# Mutating a nanobody against an Undibacterium rugosum DUF4926 protein

The target was the DUF4926 domain-containing protein from Undibacterium rugosum.

Target sequence: MIYRMQFASDVIRDGMGLELIDESNTVVAEVFRNDSTHELVFSAFTENIPFIEIEKLVSVARHDLQTFEDGTVLPMKKE

Starting nanobody, numbered sequentially along the chain: QVQLQESGGGLVQPGGSLRLSCAASGRTISKVDVSWFRQAPGKEREFVATAGWIGGYTFYADSVQGRFTVSRDNAKNTVYLQMNSLKPEDTAVYYCAIEAGRIGLIIDYYWGQGTQVTVSS

Folding the sequences together gives this model.
């Protein structure tokens, strides 16, 4: 199974999503940056997604969704 | 209403290069992703690359990573696919696509007519 990613804005939820899409053009997972709550939320919409694809998705999301629309930055996890 | 026209295909030897163009009309591409897909004879259409609009991100299938480069020119409402180090396995009809809508989680696309790329000696 080959996966791809894309960004999608959502004015209803007030935020930006990074979507994981399979070969059937179905969104199977998302990291959503909620600009109202200042949270990044992961959702899986199907089961048995390969772990490496989730690692890739989260890595891109952490680099590219870490700044909210008002300029607030996602706190880094303490070591 | 929305139309996509690919061009730039042709016959090329292995190791050669081609640049494909995708000209859009009926919609401005400045705030939409434009994707390239390809379909070889007897195979399903497969993802190649996306010229993202948010943050200027580009995404590539593993099979083309490092050899293909996607870019956009919003003033010309056009996206390009630069294909280098071409292999016989790259032989396909290349399509550009933009999102037309969704039914639940399934993304529907507007498709171009396609342009043939043939890599052969």
């Amino acid at each position: 199974m080959i996966y791809r990613m894309q960004f999608a804005s959502d004015v209803i939820r007030d935020g930006m999503g990074l979507e994981l899409i399979d070969e059937s053009n179905t969104v199977v997972a998302e990291v959503f940056r909620n600009d109202s709550t200042h949270e990044l939320v992961f959702s899986a919409f199907t089961e048995n997604i390969p772990f490496i694809e989730i690692e890739k998705l989260v890595s891109v999301a952490r680099h590219d969704l870490q700044t909210f629309e008002d300029g607030t930055v996602l706190p880094m996890k303490k070591e | 209403q929305v139309q996509l026209q690919e061009s730039g295909g042709g016959l090329v030897q292995p190791g050669g290069s081609l640049r494909l163009s995708c000209a859009a009309s009926g919609r401005t591409i400045s705030k939409v992703d434009v994707s390239w897909f390809r379909q070889a004879p007897g195979k399903e259409r497969e993802f190649v690359a996306t010229a993202g609009w948010i943050g200027g991100y580009t995404f590539y299938a593993d099979s083309v990573q490092g050899r293909f480069t996607v870019s956009r020119d919003n003033a010309k409402n056009t996206v390009y696919l630069q294909m280098n180090s071409l292999k016989p396995e790259d032989t396909a009809v290349y399509y550009c696509a933009i999102e037309a809508g969704r039914i639940g989680l399934i993304i529907d696309y507007y498709w171009g007519q396609g342009t043939q790329v043939t890599v052969s000696s």

All structures and binding outcomes here were predicted, with no measurements behind them.

## Isoleucine 54 to tryptophan

The first variant changed the binder's isoleucine 54 to tryptophan in CDR2, where it lay against target Phe7 and Met16. Next to the starting design, it was predicted to bind better, and it became the template for further mutation. Tryptophan kept both contacts and reached target Leu65 and Gln66, suggesting that its broad ring covered more of this largely hydrophobic patch.

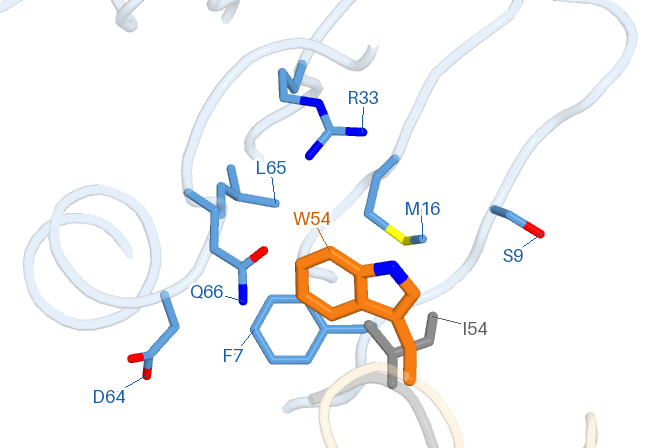
Isoleucine 54 (gray) to tryptophan (orange), with target residues including Phe7, Met16, Leu65 and Gln66 in blue. Dashes in these pictures mark polar contacts in a single prediction; some don't hold up in repeat predictions, and the text doesn't count them.

## Leucine 105 to isoleucine

In CDR3, Leu105 touched target Val27 and Phe45 and shared a backbone hydrogen bond with Val27. Its mutation to isoleucine registered as a predicted regression from the template. Those contacts survived, but Ile105 took over target Thr26 from binder Ile106. Branching close to the backbone may have fitted poorly here.

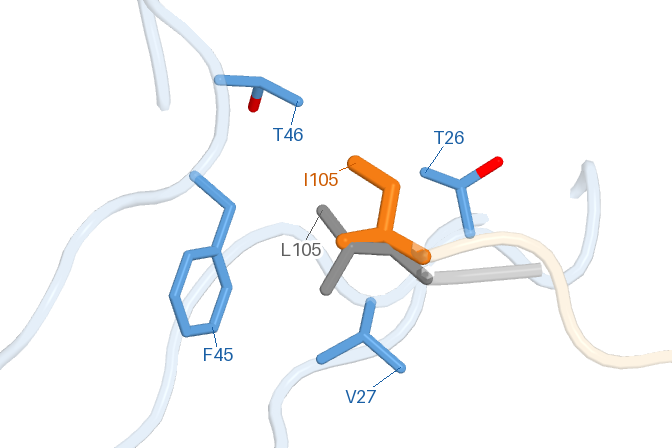
Leucine 105 to isoleucine, beside target Thr26, Val27 and Phe45.

## Tryptophan 54 to isoleucine, leucine 105 to glycine

Binder Trp54 covered target Phe7, Met16, Leu65 and Gln66, while Leu105 met target Val27 and Phe45. Changing them to isoleucine and glycine greatly decreased predicted affinity. Ile54 retained only Phe7 and Met16, and Gly105 only the backbone bond, so lost packing at both sites probably contributed.

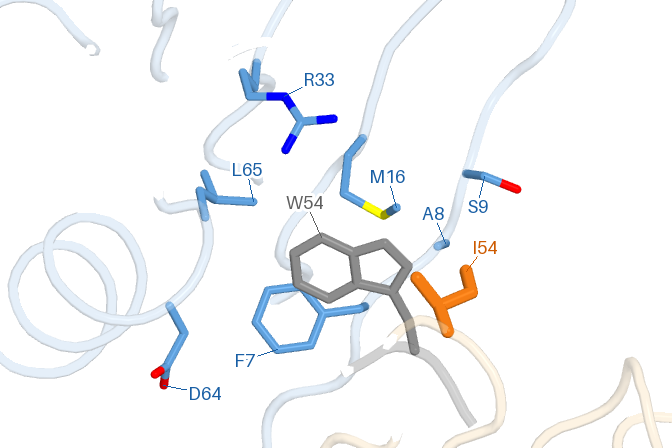
Tryptophan 54 to isoleucine, near target Phe7, Met16 and Leu65.

## Glycine 52 to asparagine

Gly52 in CDR2 had no stable contact with the target. With asparagine there, the variant was expected to come out behind the template. Asn52 touched target Phe7 and hydrogen-bonded to its backbone, but binder Trp54 lost target Leu65. The added side chain may have disturbed its neighbor's packing.

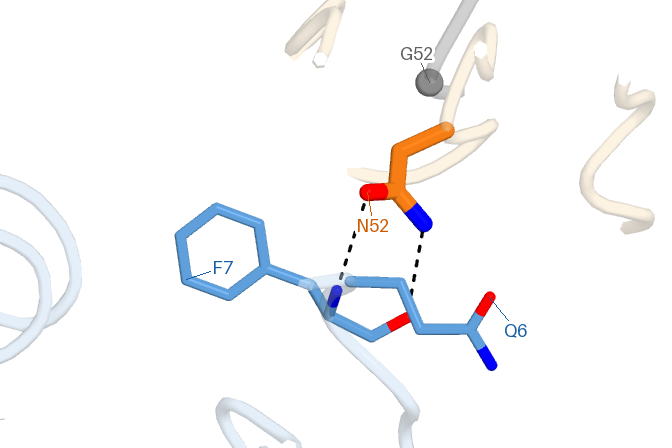
Glycine 52 to asparagine, beside target Gln6 and Phe7.

## Glycine 52 to serine, tyrosine 57 to arginine

Serine replaced the binder's unengaged Gly52, and arginine replaced Tyr57, which touched target Phe7 and Asp64 and hydrogen-bonded to Gln66 and the Asp64 backbone. The modelled complex seemed about as tightly bound, so the template stayed.

Ser52 grazed Phe7, while Arg57 met target Phe7 and Val60 and formed a salt bridge with Asp64. Binder Asp33 and Trp53 gained contacts as Phe59 and Ile106 lost some, and these changes perhaps cancelled out.

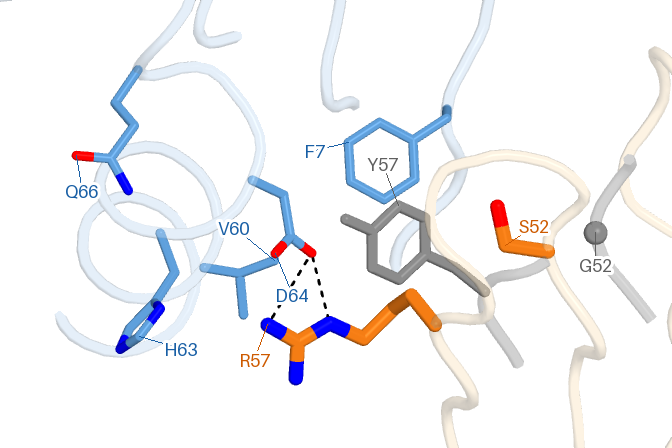
Glycine 52 to serine and tyrosine 57 to arginine, near target Phe7, Val60 and Asp64.

## Aspartate 33 to asparagine, tyrosine 57 to arginine

Arginine again replaced binder Tyr57 beside target Phe7, Asp64 and Gln66, while asparagine replaced CDR1's Asp33, which only brushed target Gln6 and Phe7. Relative to the template, predicted affinity was raised, and both mutations were carried forward.

Asn33 hydrogen-bonded to Gln6 and the Phe7 backbone, Arg57 formed a salt bridge with Asp64, and binder Trp53 gained target Met16. An amide can both donate and accept hydrogen bonds, which plausibly suited this site, though neither mutation was tested alone.

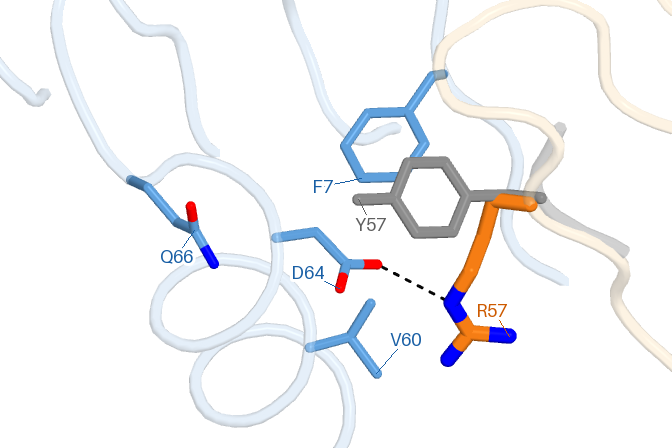
Tyrosine 57 to arginine, with target Phe7, Val60, Asp64 and Gln66.

## Asparagine 33 to threonine, phenylalanine 59 to serine

Binder Asn33 bonded to target Gln6 and Phe7, and CDR2's Phe59 rested on target Met5, Gln6, Phe7 and Val60. Next to the template, the variant with threonine and serine was predicted to bind far worse. It could not be placed reliably on the target, so any blame on the lost amide or ring remained an inference.

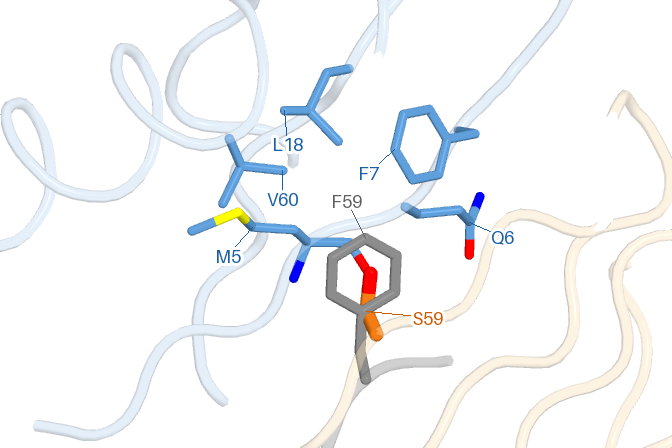
Phenylalanine 59 to serine, near target Met5, Phe7 and Val60.

## Tryptophan 53 to serine, isoleucine 107 to tyrosine

Binder Trp53 touched target Met16, while CDR3's Ile107 lay against target Ile21 and Val27 and bonded to the Asn25 backbone. Mutating them to serine and tyrosine brought a large predicted regression. No dependable binding geometry emerged. Lost packing at 53, crowding at 107 or both could have been responsible.

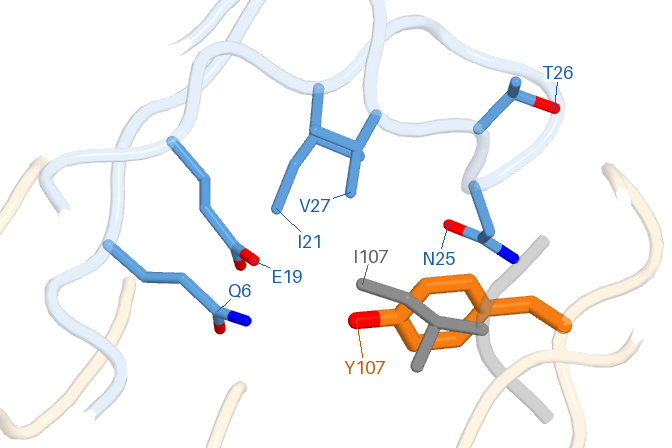
Isoleucine 107 to tyrosine, overlaid on the earlier pose near target Ile21, Asn25 and Val27.

## Arginine 102 to alanine, leucine 105 to threonine

In CDR3, Arg102 formed a salt bridge with target Glu19, and Leu105 contacted target Val27 and Phe45. The change to alanine and threonine sharply decreased the binder's computed affinity. Ala102 made no lasting contact, whereas Thr105 kept leucine's partners. The missing charge pair was a likely cause, although threonine also branches like the unfavorable isoleucine.

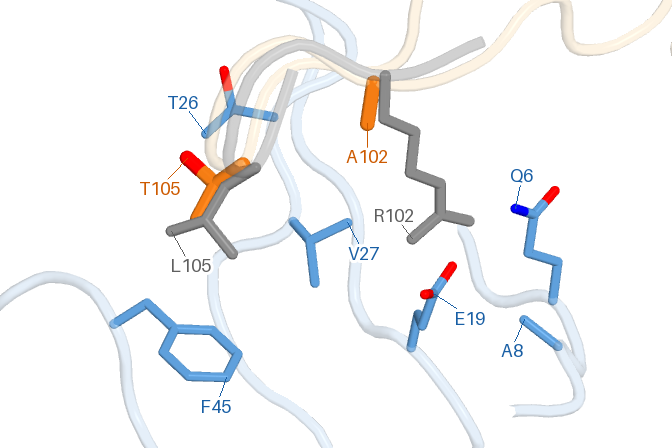
Arginine 102 to alanine and leucine 105 to threonine, with target Glu19, Val27 and Phe45.

## Phenylalanine 59 to isoleucine

This variant changed only binder Phe59, which spanned target Met5, Gln6, Phe7 and Val60, to isoleucine. It was expected to fall far behind the template. The complex could not be modelled with confidence, but the result suggested that hydrophobicity alone could not replace the flat aromatic ring.

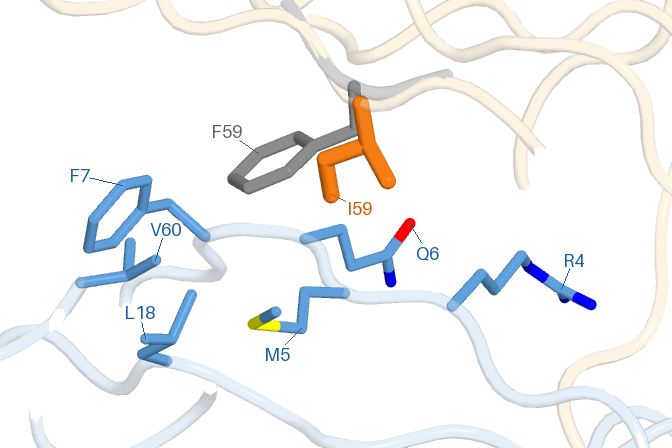
Phenylalanine 59 to isoleucine, overlaid on the earlier pose near target Met5, Phe7 and Val60.

## Phenylalanine 59 to tyrosine, tyrosine 109 to phenylalanine

These mutations added a hydroxyl to binder Phe59, on that same patch, and removed one from CDR3's Tyr109, which hydrogen-bonded to target Arg4 and touched Asn25. The modelled complex seemed far more loosely bound.

Tyr59 lost target Val60. Phe109 kept Asn25 but lost the bond to Arg4, which also parted from the binder's framework Phe37. Either hydroxyl change could have explained the decline.

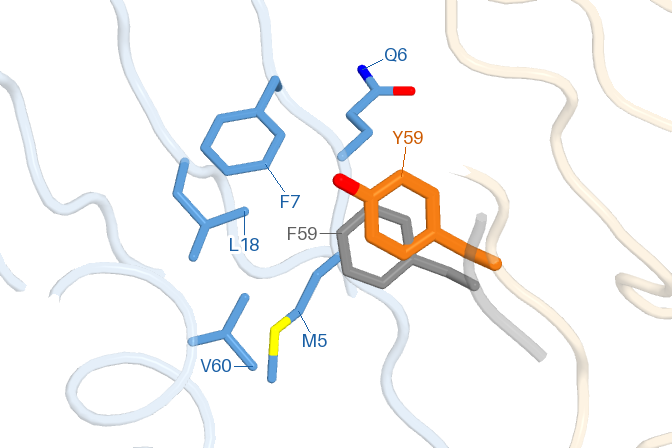
Phenylalanine 59 to tyrosine, beside target Met5, Gln6, Phe7 and Val60.

## Leucine 105 to arginine, aspartate 108 to glutamate

In CDR3, arginine replaced Leu105, which lay on target Val27 and Phe45, and glutamate replaced Asp108, which had no persistent target partner. Relative to the template, predicted affinity rose, and this variant became the new template.

Arg105 kept leucine's contacts and Glu108 gained none, so the contacts did not explain the improvement. Arginine's long aliphatic stem presumably stood in for leucine.

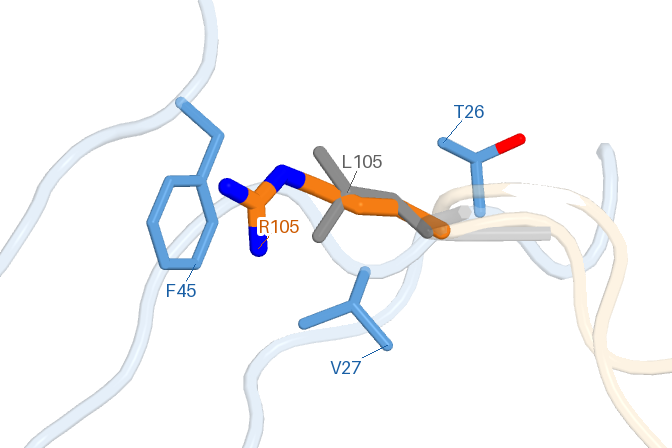
Leucine 105 to arginine, beside target Thr26, Val27 and Phe45.

## Tryptophan 54 to isoleucine, arginine 105 to alanine

Binder Trp54 now touched target Phe7, Met16, Asp64 and Leu65, and Arg105 met target Val27 and Phe45. Next to the template, the variant with isoleucine and alanine was predicted to bind much worse.

Ile54 gained target Ala8 but lost Asp64 and Leu65, and Ala105 fell short of Phe45. Binder Trp53 and Phe59 also lost target Met16 and Val60, respectively. The smaller side chains probably buried too little surface.

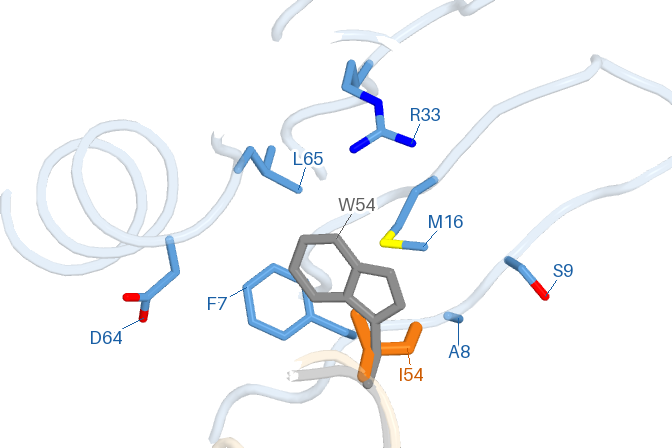
Tryptophan 54 to isoleucine, near target Phe7, Ala8, Met16 and Leu65.

## Arginine 105 to isoleucine

Binder Arg105 held target Val27 through packing and a backbone bond, and also touched Phe45. Its mutation to isoleucine marked a steep predicted regression. The binder shifted, leaving Ile105 with only Phe45. Despite new contacts elsewhere, binder Asn33 lost its bond to target Gln6, and framework Phe37 and Phe47 left target Arg4. Branching near the backbone again seemed a plausible cause.

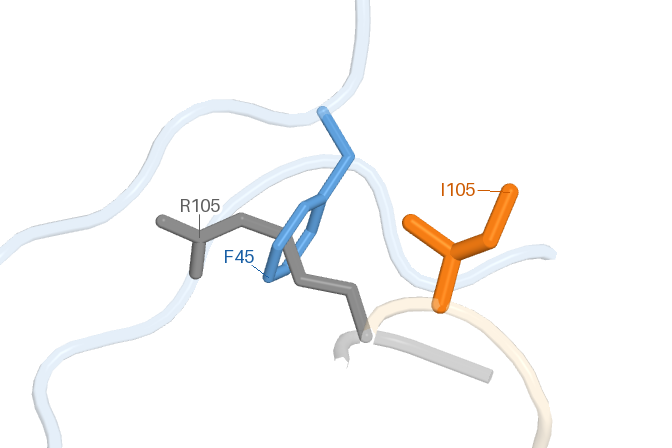
Arginine 105 to isoleucine beside target Phe45, with the old binder overlaid on the new pose.

## Isoleucine 106 to leucine

CDR3's Ile106 rested against target Thr26. Changing it to leucine left predicted affinity essentially unaltered, and the template was retained. Leu106 touched target Asn25 instead, apparently an even exchange.

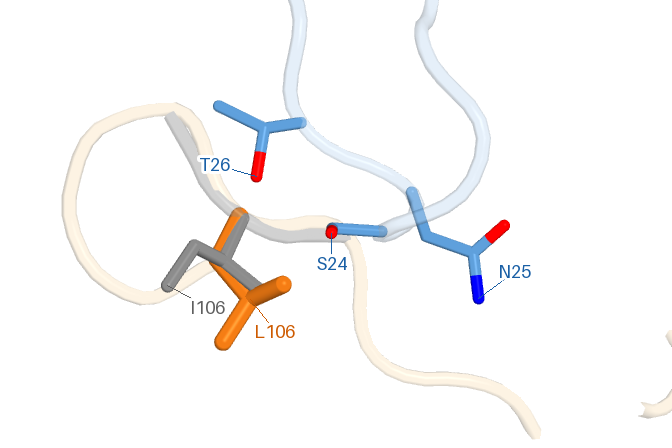
Isoleucine 106 to leucine, near target Ser24, Asn25 and Thr26.

## Arginine 57 to phenylalanine

Binder Arg57 touched target Phe7 and paired with Asp64. With phenylalanine there, the variant was expected to come out roughly level with the template, which stayed. Phe57 kept Phe7 and gained target Val60, while binder Phe59 traded target Gln6 and Phe7 for Arg4, which binder Phe37 lost. New packing may have offset the missing salt bridge.

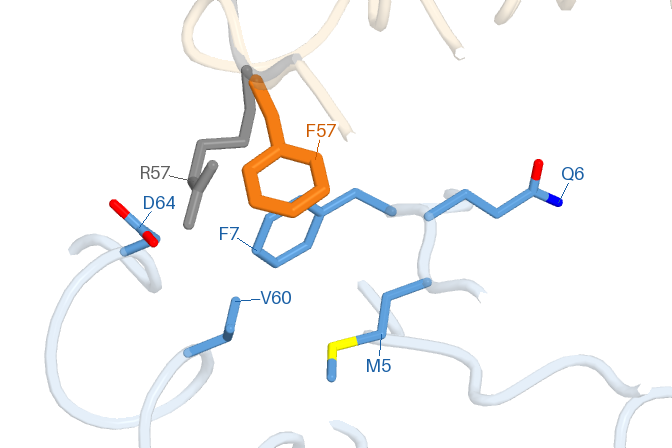
Arginine 57 to phenylalanine, with target Phe7, Val60 and Asp64.

## Asparagine 33 to leucine, arginine 102 to proline

Binder Asn33 hydrogen-bonded to target Gln6 and Phe7, and Arg102 paired with target Glu19. With leucine and proline in their places, the computed complex seemed much more loosely bound. Its geometry was uncertain, but neither side chain could supply those polar interactions, and proline may have distorted CDR3.

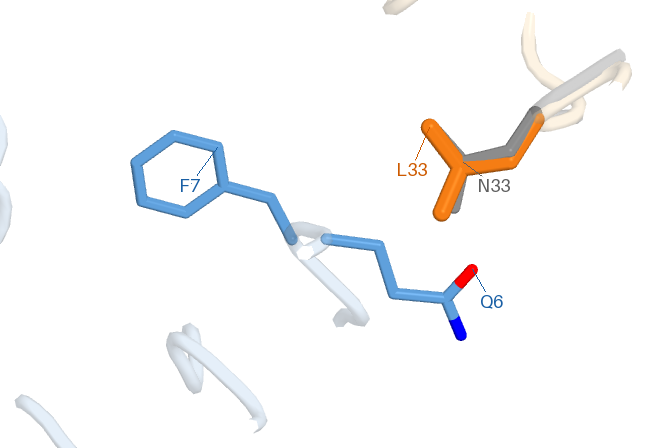
Asparagine 33 to leucine, overlaid on the earlier pose beside target Gln6 and Phe7.

## Phenylalanine 59 to glycine, arginine 105 to glutamate

Glycine replaced binder Phe59, which covered target Met5, Gln6, Phe7 and Val60, and glutamate replaced Arg105, next to target Val27 and Phe45. Relative to the template, predicted affinity was greatly lowered. No trustworthy placement emerged. Losing the ring was probably costly, but its effect could not be separated from the charge reversal.

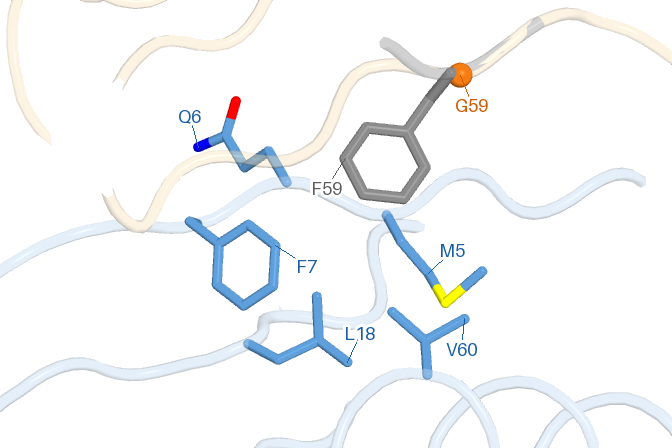
Phenylalanine 59 to glycine, overlaid on the earlier pose near target Met5, Phe7 and Val60.

## The resulting design and what the predictions favored

Best design overall: QVQLQESGGGLVQPGGSLRLSCAASGRTISKVNVSWFRQAPGKEREFVATAGWWGGRTFYADSVQGRFTVSRDNAKNTVYLQMNSLKPEDTAVYYCAIEAGRIGRIIEYYWGQGTQVTVSS

It carried aspartate 33 to asparagine, isoleucine 54 to tryptophan, tyrosine 57 to arginine, leucine 105 to arginine and aspartate 108 to glutamate. It was predicted to bind far better than the starting nanobody, through a confidently modelled interface.

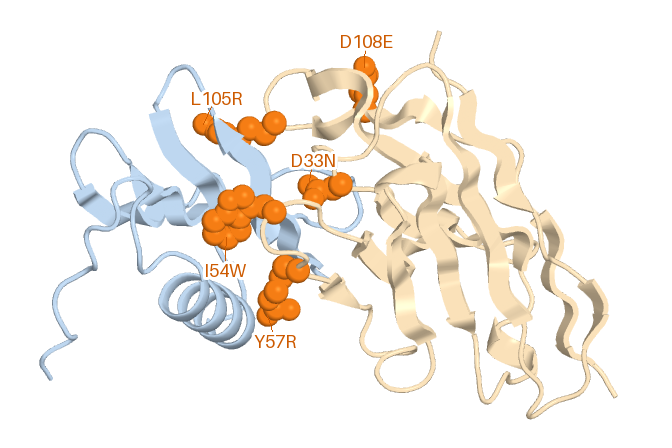
The final complex, with the target pale blue, the binder pale orange and the mutated side chains as orange spheres.

Around target Phe7, the predictions favored aromatic binder residues: tryptophan at 54, reaching target Met16 and Leu65, and phenylalanine at 59, reaching target Met5 and Val60. Along target Asn25 to Val27, the best design made backbone bonds from positions 105 and 107. Position 105 preferred a long side chain without early branching, such as arginine or leucine.

The favored polar contacts joined binder Asn33 to target Gln6 and Phe7, binder Arg102 to target Glu19, and binder Tyr109 to target Arg4, though none was tested alone. Position 57 accepted arginine or phenylalanine, and 106 isoleucine or leucine.

The predictions disfavored isoleucine at 54, 59 or 105 and asparagine at 52, along with paired mutations that removed those polar contacts or stripped large side chains from 53, 54 or 59.